# Refining a nanobody against an Aestuariispira esterase

The target was a lysophospholipase L1-like esterase from Aestuariispira, and the sequence used may represent one domain of it.

Target sequence: MAVTHICFLGASTTEGQGDETGLGWPGRLMDLTYPATEGGRPAAYNLGVRGQTTRMQAKRWEAECLERLPDYGKCALVASFGLNDVARVDGGPPRVPMRRTLETVRAVMEKAGSLGEVLWLGPAPVDESVMPIVSEAGYEFLFTHEAIGELNQNYIRLAAELDIPYLDLFTPLLGDAGYLAALKANDGLHPTGDGYQIVAERVAVWDAWRCLTG

Starting nanobody: QVQLVESGGGLVQAGGSLRLSCAVSGRISDDEAVGWFRQAPGKEREFVATIRMPLGWKLYADSVKGRFTISRDTAKNMVFLQMNSLKIEDTALYYCAVKTEGRRAYLDRESVYDYWGQGTQVTVSS

Predicted starting complex, target first:
């Protein structure tokens, strides 16, 4: 049976902040995978919420998915979280310590597979040359590739332990001139639509996504 | 009609290992998950482990985490349970079960599984 319902979990980069079209990578991915001239496009729900840590997402993901994923459908969850956890705010420590992030993500991912097929996207890089950035609320957020890289490596290990398909976005996007340019064209954390298109294209050719949508 | 055949049970000493197999016969294009459950004498059947067939997500009961491993061979439509560091309390009749509907469900609940095998006995001696 073909997939019928997909929830996209995450924070601002899942929500699509900075994308002029409003699609974000989830909407662009759905357009790439399900051209308008072909039937069978599943319901897709963008559940990104700007600024959220994994702990905030852990409080809402299940209830939000249960409202959207019917008990009669073939369902999937595509998760991308933890970038906000590693941010240092106003010169302080990370918003969430790495150990706590991993405990939270493990608990979520171990339960998520009861609701559908689970796919996991790693964090994207930032433009370090413009860090720290100032949020809408006036707080300074510092993201570093050292911290994001550590998160990515821990996620690779955890995903392998849990046997959940994981797409490393960090490593290839570090060297992607188009992605870096899209970050510079906005705030250094959230790319423009060109950057979200690059992410969507990488997900579209990923074996796990193709297996799900096949 | 789906049929499930468990194999690999037997007598083993505590600390030893066994590998259970579940062969799923019949055409099941929409199989979502295959689970293992067990029933010790005088006890209710309890969840052991489950695996989603398409992409391999797994869940284990707390009592077996780190000792048991579930795996699948999608080409052969088979599921395996590798049981290591066996304890006397692992003695039970082990069943495989299939959830065939593409519906949202908590996969550690036996009530969501549509088809069941006859079971294979595992006996752990001291």
């Amino acid at each position: 049976m073909a997939v019928t319902h997909i929830c996209f979990l995450g924070a601002s980069t899942t929500e699509g902040q900075g994308d002029e079209t409003g699609l974000g990578w989830p909407g662009r991915l759905m357009d790439l995978t399900y051209p308008a001239t072909e039937g069978g496009r599943p319901a897709a729900y963008n559940l990104g919420v700007r600024g959220q840590t994994t702990r905030m997402q852990a409080k809402r993901w299940e209830a939000e998915c249960l409202e959207r994923l019917p008990d009669y459908g073939k369902c999937a969850l595509v998760a991308s979280f933890g970038l906000n956890d590693v941010a240092r705010v106003d010169g302080g420590p990370p918003r969430v310590p790495m150990r706590r992030t991993l405990e939270t993500v493990r608990a979520v991912m171990e339960k998520a597979g009861s609701l559908g097929e689970v796919l996991w996207l790693g964090p994207a890089p930032v433009d370090e040359s413009v860090m720290p950035i100032v949020s809408e609320a006036g707080y300074e957020f510092l993201f570093t590739h050292e911290a994001i890289g550590e998160l990515n490596q821990n996620y690779i290990r955890l995903a392998a332990e849990l046997d959940i398909p994981y797409l490393d976005l960090f490593t290839p996007l570090l060297g992607d001139a188009g992605y870096l340019a899209a970050l510079k064209a906005n705030d250094g954390l959230h790319p423009t639509g060109d950057g979200y298109q690059i992410v969507a294209e990488r997900v579209a050719v990923w074996d796990a996504w193709r297996c799900l949508t096949g | 009609q789906v049929q499930l055949v468990e194999s690999g049970g037997g007598l083993v000493q505590a600390g030893g290992s066994l590998r259970l197999s579940c062969a799923v016969s019949g055409r099941i294009s929409d199989d979502e998950a295959v689970g293992w459950f067990r029933q010790a004498p005088g006890k209710e059947r309890e969840f052991v482990a489950t695996i989603r067939m398409p992409l391999g997500w797994k869940l284990y009961a707390d009592s077996v985490k780190g000792r048991f491993t579930i795996s699948r061979d999608t080409a052969k439509n088979m599921v395996f349970l590798q049981m290591n560091s066996l304890k006397i309390e692992d003695t039970a009749l082990y069943y495989c079960a299939v959830k065939t509907e593409g519906r949202r469900a908590y996969l550690d609940r036996e009530s969501v599984y549509d088809y069941w095998g006859q079971g294979t006995q595992v006996t752990v001696s001291s």

Residues are numbered sequentially along each chain, not by an antibody scheme. The site on the target comprised a helix and the adjoining strand (M109 to L119), the stretch from E62 to K74, the segment from E161 to P165, and helical residues around C211. All structures and changes in binding described here were computed, not measured in the laboratory.

Each trial edited the parent, meaning the best design up to that point.

## CDR3 and CDR1

Trial 1 changed R to G at position 104 and was predicted to be neutral. This CDR3 arginine had rested against target L66, L69, D71 and L115 and hydrogen-bonded to the L69 backbone. Glycine only grazed D71, and binder Y106 lost its contact with target S114. The contacts did not explain why these losses cost so little. The parent kept R104.

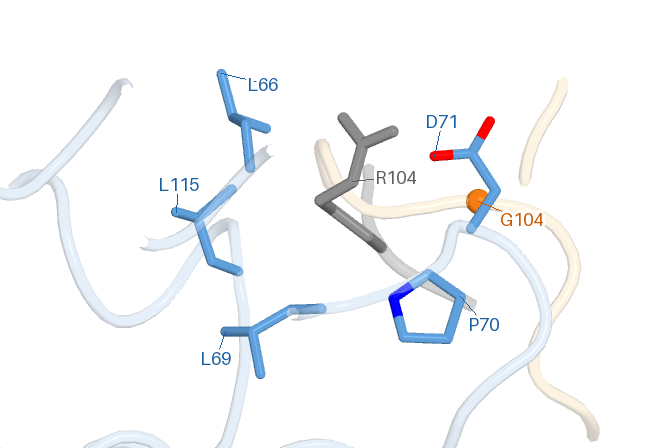
R to G at position 104, with the old side chain in gray, the new residue in orange, and target L66, L69, P70, D71 and L115 in blue. Each close-up shows one of several predicted models, with close polar atoms joined by dashes; a bond that most other predictions lack is treated as absent in the text.

Trial 2, R to Y at position 103, gave a poorer predicted binder. Arginine had lain against target D71, whereas tyrosine made a backbone-to-backbone hydrogen bond with it and reached target K74, C75 and G116. Removing a positive charge beside the acidic D71 may have outweighed the added contacts. The edit was dropped.

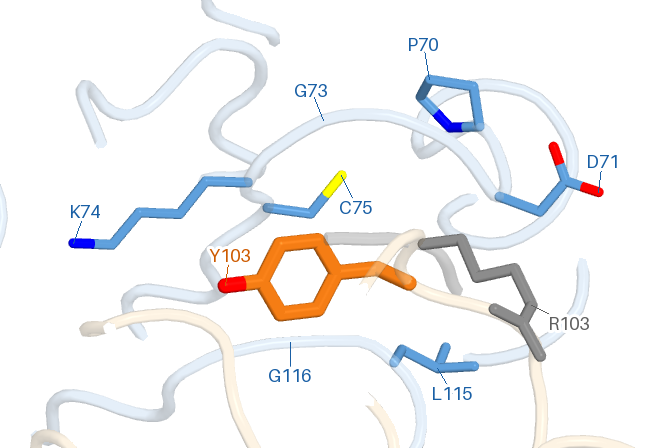
R to Y at position 103, with target D71, K74, C75 and G116.

Trial 3 combined S to L at position 29 with L to I at position 107 and was predicted to weaken binding greatly. In the parent, S29 of CDR1 had no consistent target contact, and L107 of CDR3 only brushed target G113 and S114. The variant could not be placed reliably on the target and was discarded. Either edit might have disturbed a loop's shape, but their effects could not be separated.

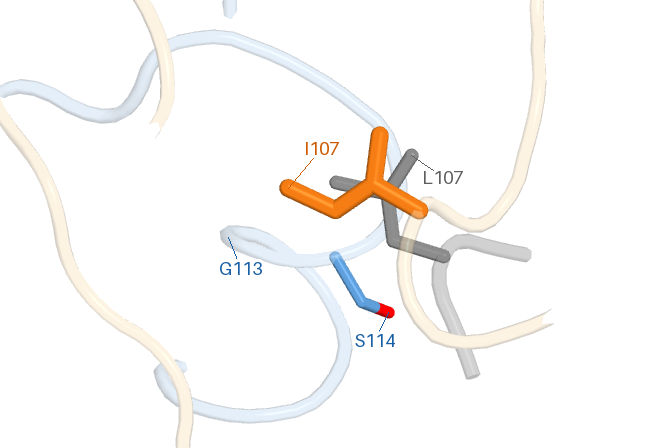
L to I at position 107, with target G113 and S114.

## CDR2 and the surface around the target's strand

In trial 4, W to L at position 57 gave a much poorer predicted binder. Tryptophan had covered target E110, G113 and I164 and donated a hydrogen bond to the M109 backbone. With leucine, no dependable binding arrangement emerged. A helical glycine such as G113 leaves a flat patch, which a ring probably covered better than a smaller, branched side chain could. The parent was unchanged.

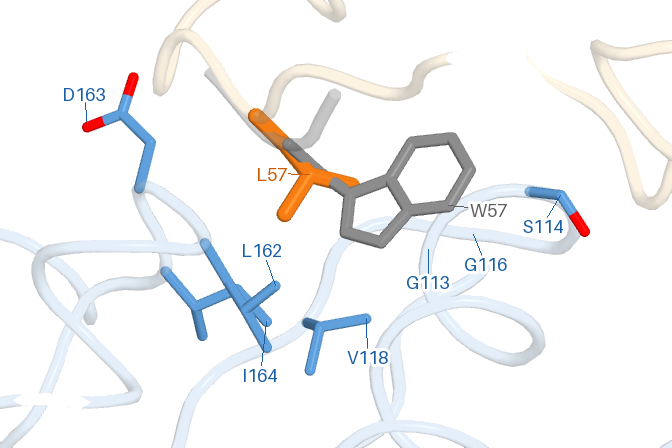
W to L at position 57, with target G113, S114, D163 and I164.

Trial 5 paired P to R at position 54 with A to G at position 105 and was predicted to strengthen binding. Proline had rested on target E117, while arginine reached C211 and hydrogen-bonded to the L212 backbone. Position 105, in CDR3, made only marginal contact before and after. Binder L55 and L59 also gained contacts with target E117 and E110, respectively. Arginine's reach or glycine's flexibility could have helped, but neither edit was tested alone. Both were carried forward.

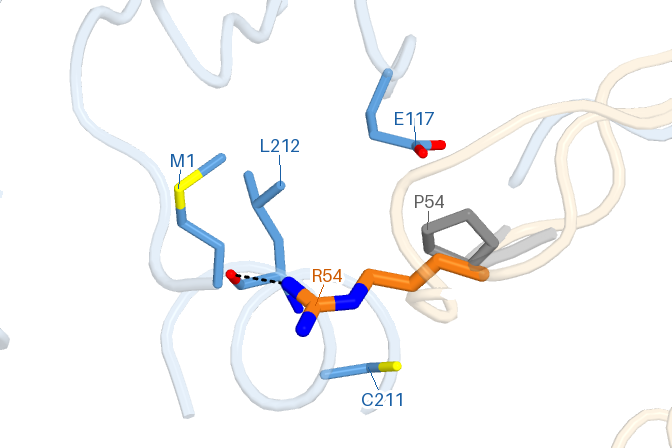
P to R at position 54, with target M1, E117, C211 and L212.

Trial 6, L to F at position 55, was predicted to be beneficial. Leucine had touched target E117, L119, P165 and C211. Phenylalanine kept the last three and added A208, suggesting that the larger ring filled this hydrophobic patch more completely. Among several shifts elsewhere, binder D31 gained a salt bridge with target K74, and binder R54 moved its hydrogen bond to the backbone of target C211. This variant became the parent.

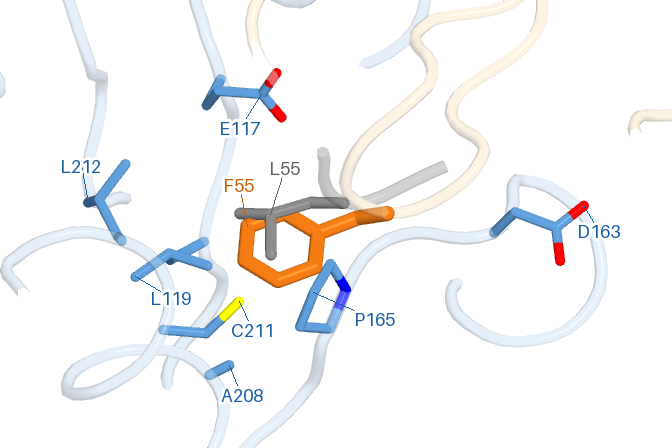
L to F at position 55, with target L119, P165, A208 and C211.

Trial 7 changed R to Y at position 52 and was predicted to be strongly deleterious. Arginine had hydrogen-bonded to the backbones of target G113 and S114 and formed a salt bridge with E117. Tyrosine touched G116 and E117 but kept only the G113 bond. The end of a helix exposes carbonyl oxygens, which a charged group with several donors probably satisfied better than a hydroxyl. R52 was retained.

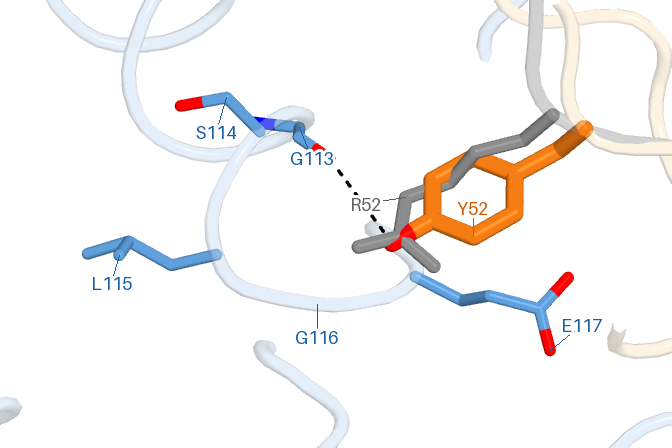
R to Y at position 52, with target G113, S114, G116 and E117.

Trial 8, R to H at position 54, produced a poorer predicted binder. Histidine hydrogen-bonded to target K74, whose positive charge had been close to the arginine's, but it gave up the contacts with target E117 and C211, including the hydrogen bond to the C211 backbone. Reaching those residues apparently mattered more than relieving the repulsion, and R54 stayed.

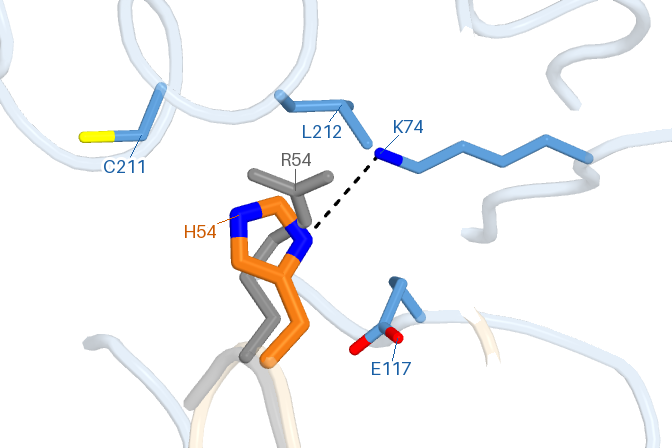
R to H at position 54, with target K74, E117, C211 and L212.

In trial 9, L to F at position 59 left predicted binding about the same. Leucine had skimmed target E110 and S114. Phenylalanine settled against E110, while binder Y106 lost its contact with S114. A ring beside a charged side chain may have offered little net gain, and the edit was not kept.

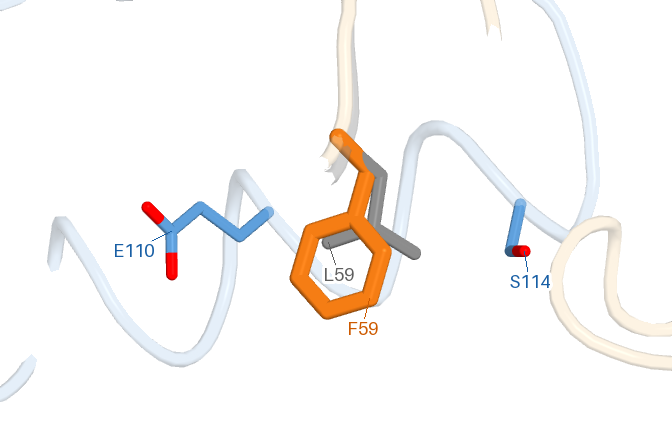
L to F at position 59, with target E110 and S114.

Trial 10, F to S at position 55, was predicted to weaken binding sharply. The ring's contacts with target L119, P165, A208 and C211 disappeared, leaving serine only glancing contact with E117 and D163. Binder D31 also lost its salt bridge, and binder R54 its hydrogen bond. As trial 6 had suggested, this patch seemed to need nonpolar bulk. The parent kept F55.

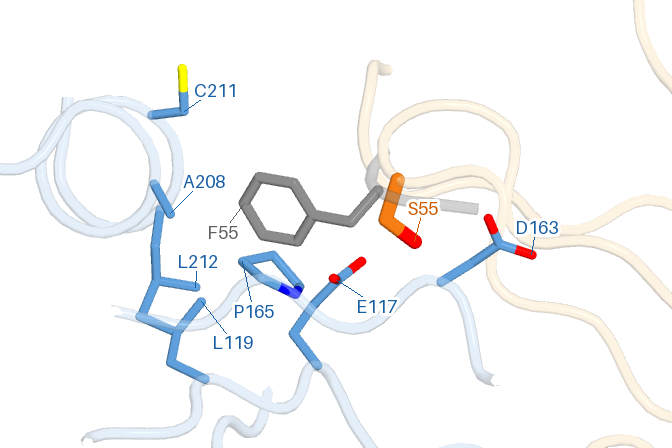
F to S at position 55, with target L119, P165, A208 and C211.

## CDR2 and CDR3 along the target's helices and loops

Trial 11 changed K to H at position 58 and gave a better predicted binder. Lysine had formed a salt bridge with target D163. Histidine hydrogen-bonded to D163 instead and lay against both it and L162. Exposed salt bridges often contribute little because water competes for the charges, so the ring's closer fit may have been worth more. H58 was carried forward.

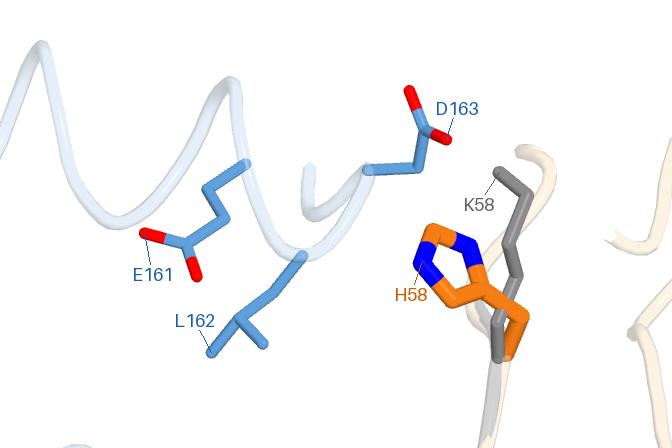
K to H at position 58, with target E161, L162 and D163.

Trial 12, Y to I at position 106, was predicted to be deleterious. This CDR3 tyrosine had hydrogen-bonded to target E62 and lain across K111, S114 and L115. Isoleucine scarcely reached S114, and neighboring binder L107 lost its hydrogen bonds to that residue. The tyrosine probably both bridged the two helices and steadied its own loop. It remained in the parent.

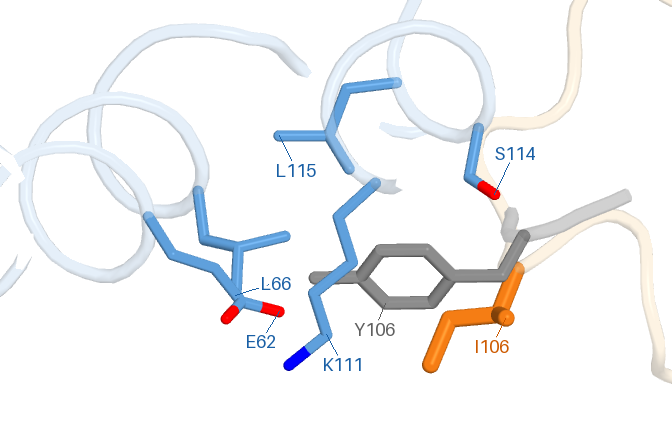
Y to I at position 106, with target E62, K111, S114 and L115.

In trial 13, W to F at position 57 was predicted to strengthen binding. Phenylalanine lost the hydrogen bond to target M109 and the contact with S114, but it still covered E110, G113 and I164 and kept a backbone hydrogen bond with D163. Binder D31 and R54 gained contacts with target M1 and E117, respectively. Taken with the leucine of trial 4, this suggested that an aromatic face mattered more than tryptophan's hydrogen bond. F57 entered the parent.

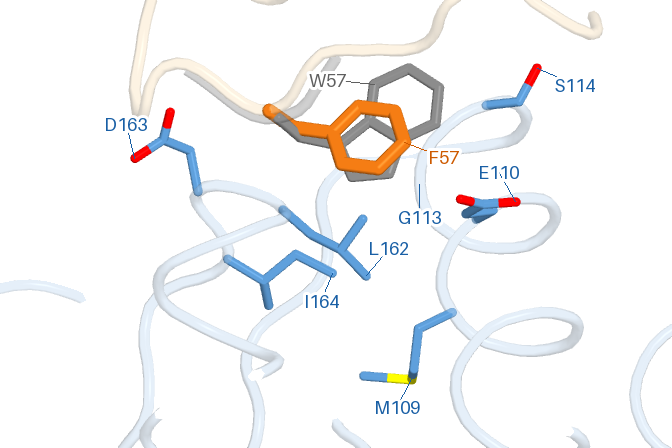
W to F at position 57, with target M109, E110, G113, D163 and I164.

Trial 14 combined R to L at position 52 with R to M at position 54 and gave a far poorer predicted binder. The arginines had donated hydrogen bonds to the target backbone, R52 at G113 and S114 and R54 at C211. Neither nonpolar replacement could do so, and the variant had no reliable position on the target. The result agreed with trials 7 and 8, although each edit's share was unknown. Both arginines stayed.

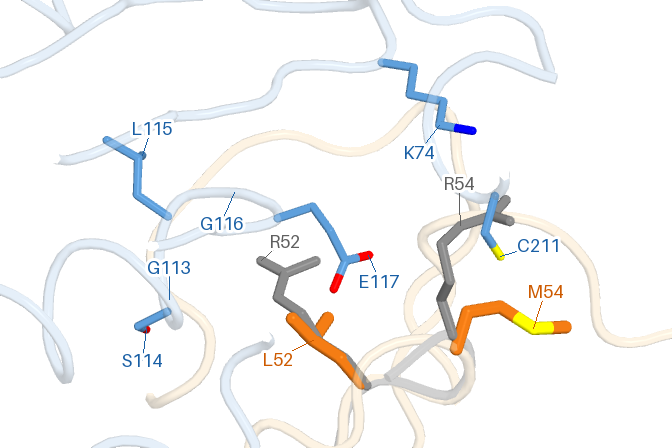
R to L at position 52 and R to M at position 54, overlaid on the parent's pose, with target G113, S114, E117 and C211.

Trial 15 paired H to K at position 58 with T to V at position 100 and was predicted to be neutral. Histidine had touched target L162 and hydrogen-bonded to D163 and the E161 backbone. Lysine restored the D163 salt bridge and made a backbone hydrogen bond with L162. Position 100, in CDR3, had no persistent target contact with either residue. Trial 11 would have suggested a loss, and the contacts did not settle whether valine had compensated. Neither edit was kept.

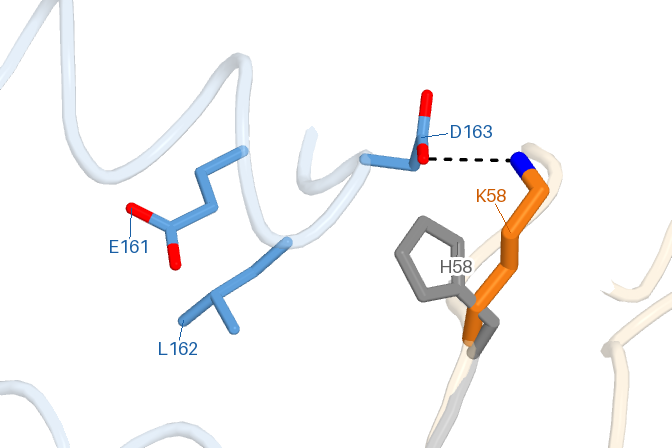
H to K at position 58, with target E161, L162 and D163.

## The interface as a whole

The best design came from trial 13 and was a far better predicted binder than the starting nanobody, with a confidently modelled interface. It carried P to R at position 54, L to F at position 55, W to F at position 57, K to H at position 58 and A to G at position 105.

Final nanobody: QVQLVESGGGLVQAGGSLRLSCAVSGRISDDEAVGWFRQAPGKEREFVATIRMRFGFHLYADSVKGRFTISRDTAKNMVFLQMNSLKIEDTALYYCAVKTEGRRGYLDRESVYDYWGQGTQVTVSS

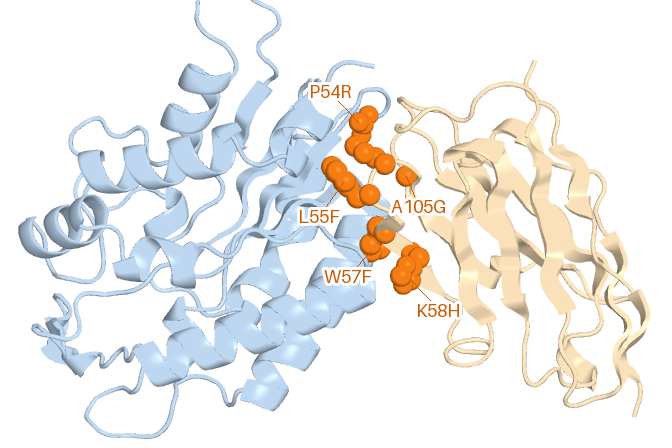
The final complex, with the target in pale blue, the binder in pale orange, and side chains that differ from the start as orange spheres.

The predictions favored a binder anchored by CDR2. They preferred arginines at positions 52 and 54 to reach target backbone carbonyls, phenylalanine at 55 to fill the hydrophobic patch around target L119 and P165, and an aromatic ring at 57, preferably phenylalanine, over target G113. Histidine at 58 was favored beside target D163, though less certainly. In CDR3, tyrosine was preferred at 106 and arginine at 103, whereas R104 could be replaced by glycine despite its extensive contacts.

The predictions argued against removing the CDR2 arginines, placing a small polar residue at 55, or exchanging the rings at 57 and 106 for branched aliphatic side chains. They also disfavored the paired edits at 29 and 107, a reminder that residues with little target contact are not necessarily safe to change.